Side-chain swaps in a minibinder against a SpoVT-AbrB domain-containing protein

The target was a SpoVT-AbrB domain-containing protein from Bacillota.

Target sequence: MKKNGKYAWTATVGEKGQIVIPKQARNLFQIKPGDTLLLLGDEEKGIAIPPKGAFATLFEKAFEEGEG

Starting minibinder sequence: SEEEHARNLRELFRRARSELRRAARSRDRGEKRRHLDNALAVLVAAAVTVRHVSGRRGRRFYREIMRLYRRYKREMAR

Predicted structure:
Amino acid sequence: MKKNGKYAWTATVGEKGQIVIPKQARNLFQIKPGDTLLLLGDEEKGIAIPPKGAFATLFEKAFEEGEG
Amino acid sequence: SEEEHARNLRELFRRARSELRRAARSRDRGEKRRHLDNALAVLVAAAVTVRHVSGRRGRRFYREIMRLYRRYKREMAR
Repeated sequence: MKKNGKYAWTATVGEKGQIVIPKQARNLFQIKPGDTLLLLGDEEKGIAIPPKGAFATLFEKAFEEGEG
Repeated sequence: SEEEHARNLRELFRRARSELRRAARSRDRGEKRRHLDNALAVLVAAAVTVRHVSGRRGRRFYREIMRLYRRYKREMAR
């Protein structure tokens, strides 16, 4: 039986609006210097950072729905 | 405001073009992949943002996103 890992971290926002992604999170999600992260905002749900593997699907869904 | 979204889109386009150019010039597979991933993240942001721009301008932005996405796919295939 695979254990589906869920994690929680905190990050303090600096005076310039920056946050530090904890090292454990960077290692787990393979976040490297130079990476561009996608921040998806929803006024009611907050900010999510999807994994790189989701980018292609997110793009296609955004365009397919827009083409309607 | 729609003007703010349009400005944001132009910045995203500049960013995507830069990443695609760097990907095309990369000699290292890892470096090329990073730039392509960056470009795609920017293009997702653009695809979301363009929904807030209507009319002919929105359609022109939509076409530019498609053009950049096709360029991304070509670089991925090389």

All structures and outcomes described here were predicted by computation, and none was measured in an experiment.

The first variant combined the binder swaps Ala47→Tyr in helix 2 and Met66→Trp in helix 3, and was predicted to weaken binding. Ala47 had rested against the target's Phe59, and Met66 against its Phe63. The variant could not be placed reliably on the target, so crowding by either new ring was only a possible explanation. The starting design remained the running best.

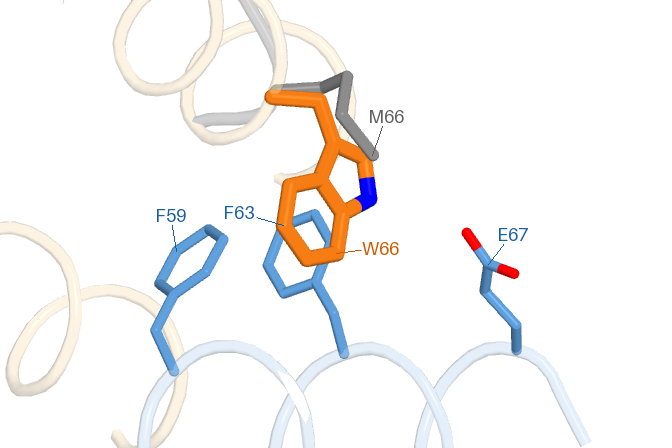
Met66→Trp, with the variant overlaid on the earlier design's pose, showing the old side chain in gray, the new one in orange and target residues Phe59, Phe63 and Glu67 in blue. Here and below, any dashes link polar atoms that lie close in one sampled model; the text follows the consensus of the predictions, so the two can differ.

Met66→Ala, made alone, was predicted to strengthen binding. Alanine still touched the target's Phe63, while in helix 2 the binder's Ala41 gained contact with target Thr36, and its Ala47 with target Ala62. The smaller side chain may have let the helices settle closer to the target. This variant became the running best.

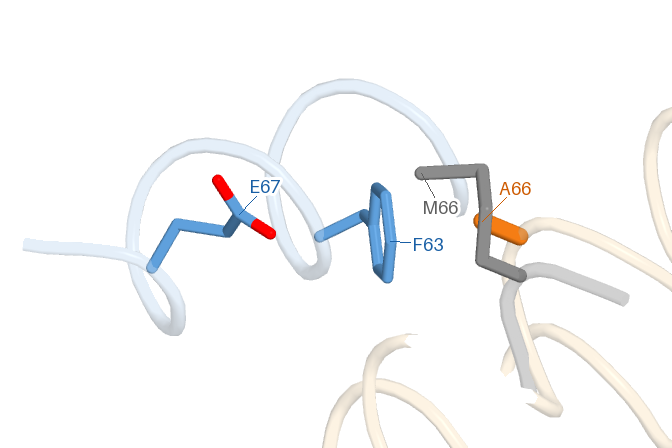
Met66→Ala beside the target's Phe63 and Glu67.

Tyr69→Trp, in helix 3, left predicted binding about the same. Either ring lay against the target's Phe59, but tryptophan lacked the tyrosine's hydrogen bond to target Glu60, and the binder's Asn38 lost contact with target Asp35. The larger ring offered no apparent net benefit and was not kept.

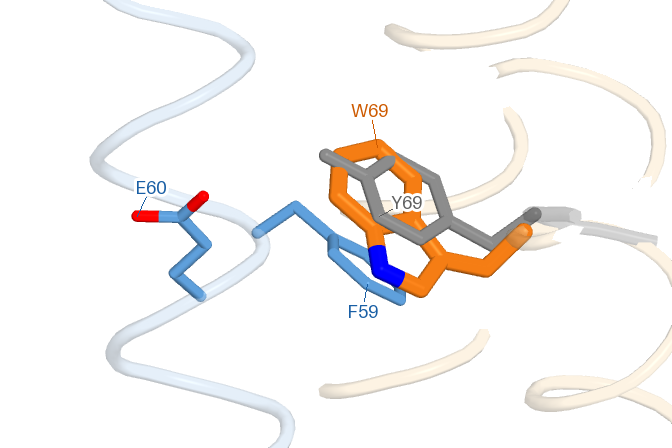
Tyr69→Trp with target residues Phe59 and Glu60.

Pairing Arg34→Gln in helix 2 with Tyr69→His strengthened predicted binding. Arg34 had only grazed the target loop from Pro33 to Asp35. Glutamine, whose amide can both donate and accept hydrogen bonds, bonded to that loop's Pro33 backbone and Asp35 and lay against its Gly34. His69 kept the contact with target Phe59 but not the bond to Glu60. The closer fit to the loop was a plausible source of the gain, though neither swap was tested alone. Both were carried forward.

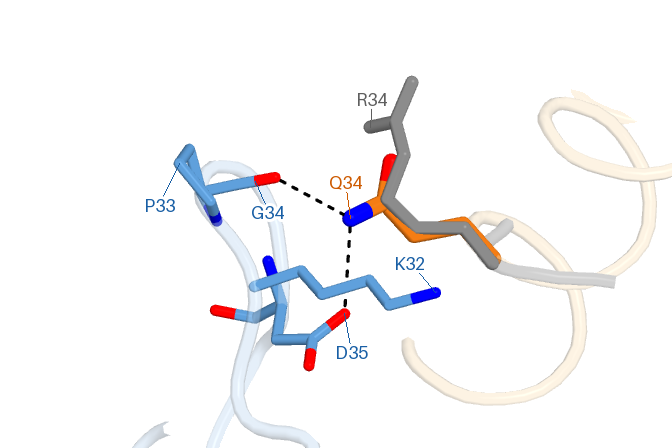
Arg34→Gln beside the target's Lys32, Pro33, Gly34 and Asp35.

Val44→Ile, in helix 2, made little difference to predicted binding. Isoleucine met the same hydrophobic target patch as valine: Leu38, Phe55, Leu58 and Phe59. Nearby, binder Leu40 lost contact with target Ala56, and binder Ala47 with target Phe59. The extra carbon seemed tolerated without adding anything, and valine stayed.

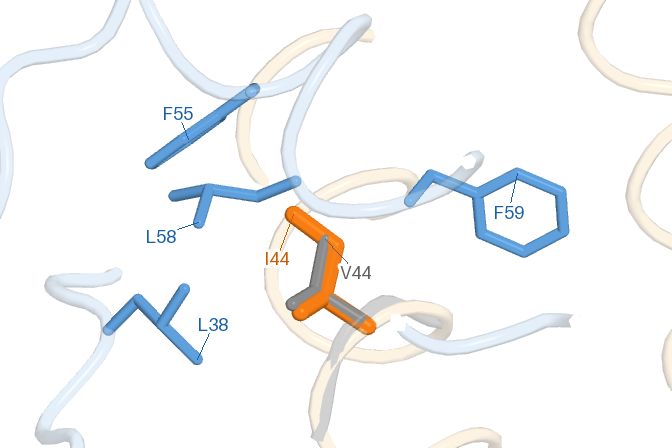
Val44→Ile among the target's Leu38, Phe55, Leu58 and Phe59.

Ala47→Leu was predicted to weaken binding. Leucine touched the target's Phe59, Ala62 and Phe63, just as alanine had, but binder Arg51 no longer packed against target Ala62, nor binder Ile65 against target Phe63. Added bulk here probably held neighboring side chains away from the target helix. The swap was dropped.

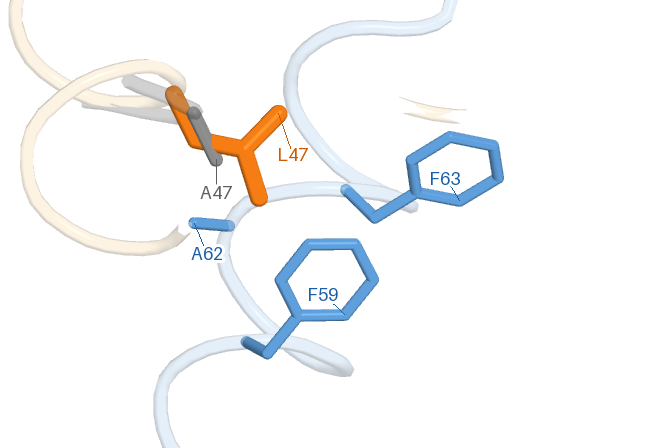
Ala47→Leu with the target's Phe59, Ala62 and Phe63.

With Ala41→Glu, Val44→Thr and Tyr62→His together, predicted binding weakened sharply. Ala41 had touched target Phe55, Val44 had occupied the hydrophobic patch, and Tyr62 in helix 3 had hydrogen-bonded to target Phe63 and Glu67. No dependable arrangement of the complex emerged. Placing a charge and a hydroxyl against nonpolar side chains could have been costly, but the swaps could not be judged separately. None was kept.

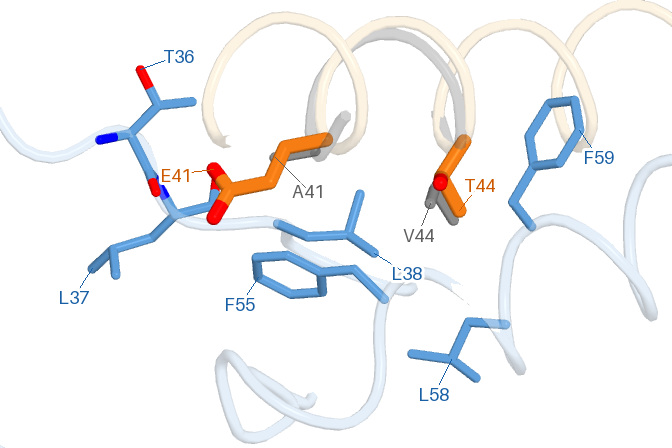
Val44→Thr and Ala41→Glu near target residues Thr36, Leu38, Phe55, Leu58 and Phe59.

A variant carrying Gln34→Arg, Leu40→Ala and Ala66→Arg was predicted to weaken binding greatly. Arg34 gave up glutamine's hydrogen bonds and merely brushed the target loop. In helix 2, Leu40 had reached the target's Phe55, Ala56 and Phe59, whereas alanine reached only Phe55. Arg66 stayed against target Phe63 and added a salt bridge to Glu67, which apparently could not offset the losses. The running best was unchanged.

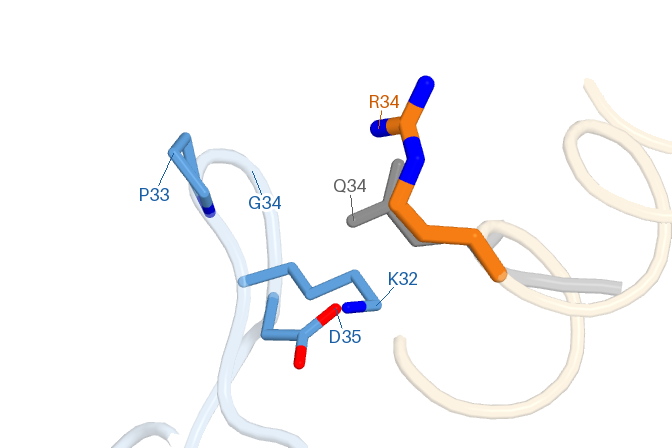
Gln34→Arg alongside target residues Lys32 through Asp35.

Asn8→His, Arg60→Ala and Tyr62→Arg were together predicted to strengthen binding. Binder positions 8, in helix 1, and 60, in helix 3, had no lasting contact with the target before or after. Arg62 lost tyrosine's contact with target Gly66, but kept a hydrogen bond to the Phe63 backbone and formed a salt bridge with Glu67. Meanwhile binder Arg51 exchanged its salt bridge to target Glu65 for a hydrogen bond to the Lys61 backbone. A positive charge may have suited the target's acidic tail, although the other swaps could also have contributed. All three entered the running best.

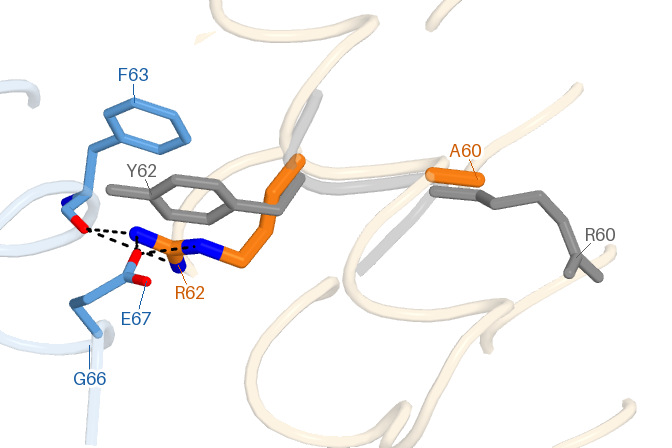
Tyr62→Arg and Arg60→Ala, shown with the target's Phe63, Gly66 and Glu67.

Combining Asn38→Ser, Arg51→Trp and His69→Val gave much weaker predicted binding. In helix 2, Asn38 had hydrogen-bonded to the target backbone at Gly34 and Thr36, and Arg51 at Lys61 and Ala62. His69 had touched target Phe59. The variant's position on the target was uncertain, so its contacts could not be read. Serine may have been too short, or tryptophan too rigid, to preserve those bonds. The variant was set aside.

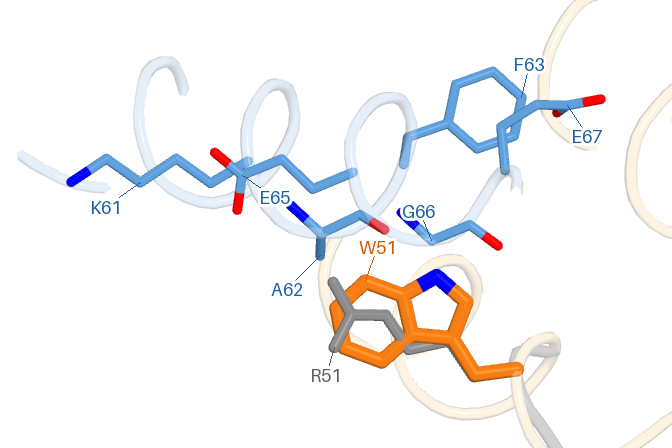
Arg51→Trp, with the variant overlaid on the earlier design's pose, near target Lys61, Ala62, Glu65 and Gly66.

Leu40→Val weakened predicted binding. Leucine had spanned the target's Phe55 and Ala56, while valine touched only Phe55, and binder Arg62 also lost its salt bridge to target Glu67. Valine's shorter reach, and perhaps its poorer fit to a helix, could explain the result. Leucine was retained.

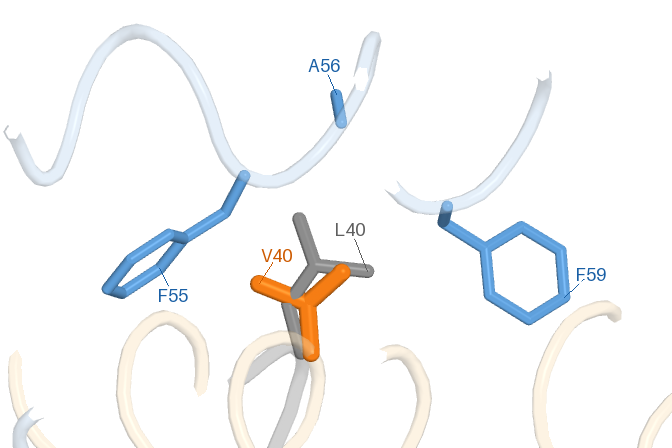
Leu40→Val beside the target's Phe55, Ala56 and Phe59.

For Asp37→Leu, Asn38→Met and Ile65→Arg, the prediction was a large loss of binding strength. Asp37 in helix 2 had lain against target Lys52, Asn38 had bonded to the target loop, and Ile65 in helix 3 had packed against target Phe59 and Phe63. No trustworthy binding position was found. Methionine cannot reproduce an amide's hydrogen bonds, and arginine put charge at a hydrophobic position, so either may have contributed. None of the swaps went forward.

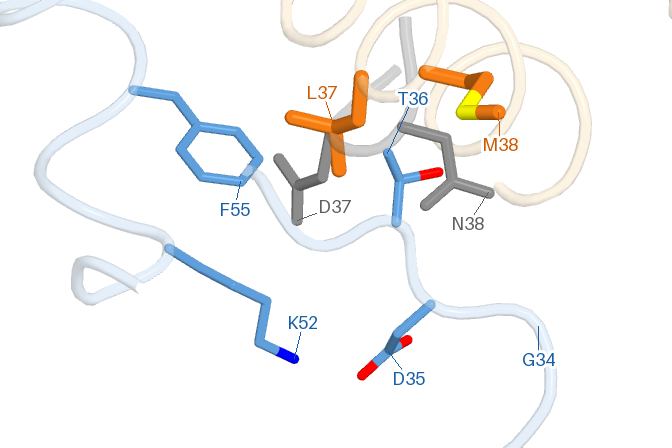
Asn38→Met and Asp37→Leu with target residues Gly34, Asp35, Thr36, Lys52 and Phe55.

Leu40→Thr alone was predicted to weaken binding severely. Like alanine and valine before it, threonine kept contact with target Phe55 and lost Ala56. Contacts did not explain why it fared worse than the similarly shaped valine, though a hydroxyl may have been less welcome than a methyl beside the aromatic ring. Leu40 stayed.

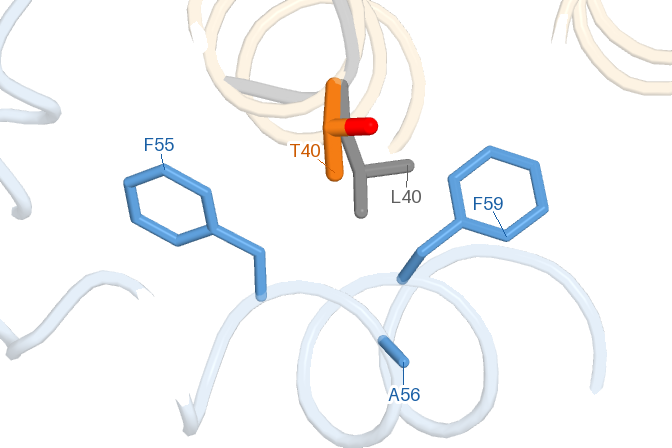
Leu40→Thr near target residues Phe55, Ala56 and Phe59.

After Ala66→Val, binding was predicted to be weaker. Valine still met target Phe63, but binder Arg51 lost its bond to the target's Lys61 backbone, and binder Arg62 its salt bridge to Glu67. Together with the earlier gain on replacing methionine, this suggested that bulk here disturbed the surrounding fit. The running best kept alanine.

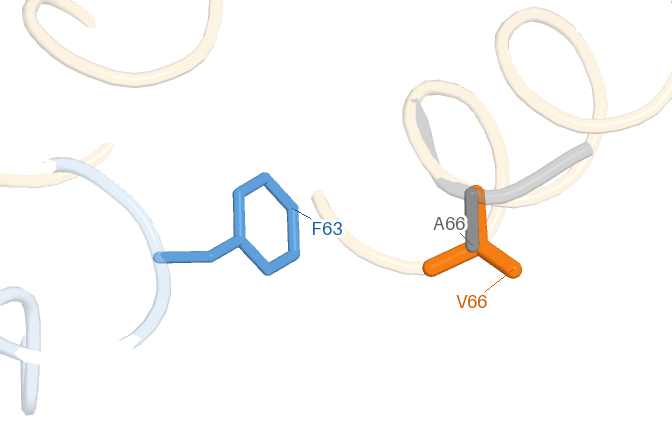
Ala66→Val next to the target's Phe63.

Val44→Tyr brought a steep fall in predicted binding. The ring reached the target's Leu40 and Ala62 and still touched its Leu38, Leu58 and Phe59, but lost Phe55. Binder Arg51 also lost its bond to the target's Lys61 backbone. Tyrosine was probably too large to sit in the patch as valine had, despite its wider reach, and it was not adopted.

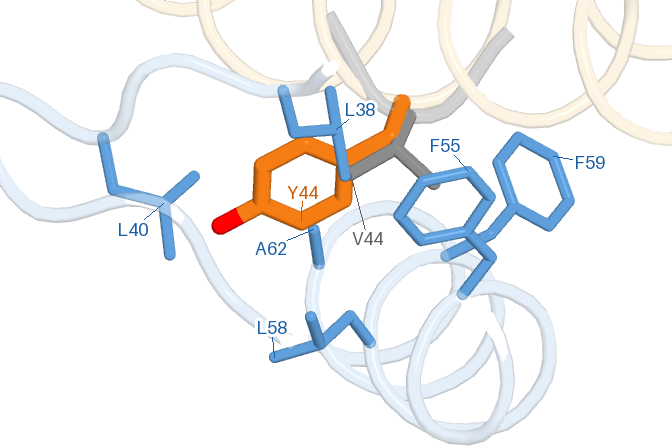
Val44→Tyr among the target's Leu38, Leu40, Phe55, Leu58, Phe59 and Ala62.

Val44→Leu with Arg62→Lys was predicted to weaken binding greatly. Leucine touched the same target residues as valine. Lysine stayed against target Phe63 but lost both the hydrogen bond to its backbone and the salt bridge to Glu67. Arginine's broad guanidinium group may have mattered beyond its charge, although leucine's different shape could also have been responsible. Neither swap was kept.

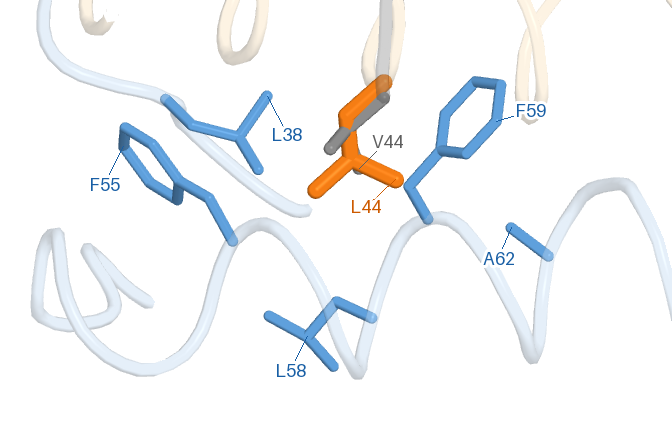
Val44→Leu with target residues Leu38, Phe55, Leu58, Phe59 and Ala62.

The best design overall carried Asn8→His, Arg34→Gln, Arg60→Ala, Tyr62→Arg, Met66→Ala and Tyr69→His. It was predicted to bind far more strongly than the starting design, with a confidently modelled interface.

Final sequence: SEEEHARHLRELFRRARSELRRAARSRDRGEKRQHLDNALAVLVAAAVTVRHVSGRRGRAFRREIARLHRRYKREMAR

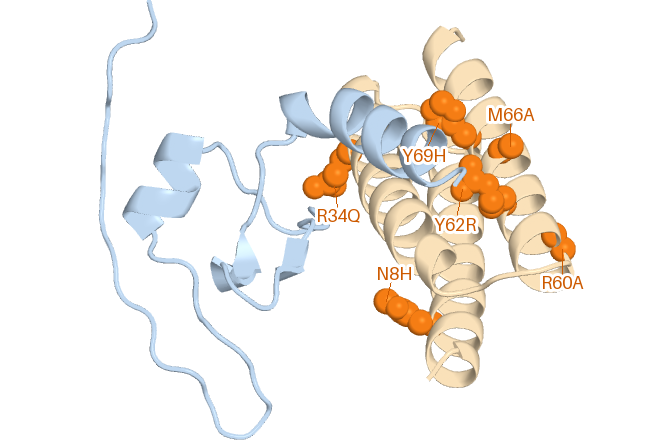
The whole final complex, with the target in pale blue, the binder in pale orange and side chains that differ from the start as orange spheres.

The predictions favored a binder that met the target's Phe55, Phe59 and Phe63 with nonpolar side chains of closely matched size. That meant leucine at binder position 40, valine or isoleucine at 44, and alanine at 47 and 66. Binder Ala41, Leu43 and Ile65 completed this surface, though none was tested alone. At position 69, histidine sufficed to touch target Phe59, and tryptophan was no better than tyrosine.

Around that core, the favored designs made polar contacts. The binder's Gln34 and Asn38 offered amides to the target loop from Pro33 to Thr36, while its Arg51 and Arg62 bonded to the target backbone from Lys61 to Phe63, with Arg62 also pairing with Glu67. Support for these came only from combined swaps. The clearest things to avoid, each predicted to weaken binding on its own, were a shorter or polar side chain at 40, a bulky tyrosine at 44, and enlarging the alanine at 47 or 66.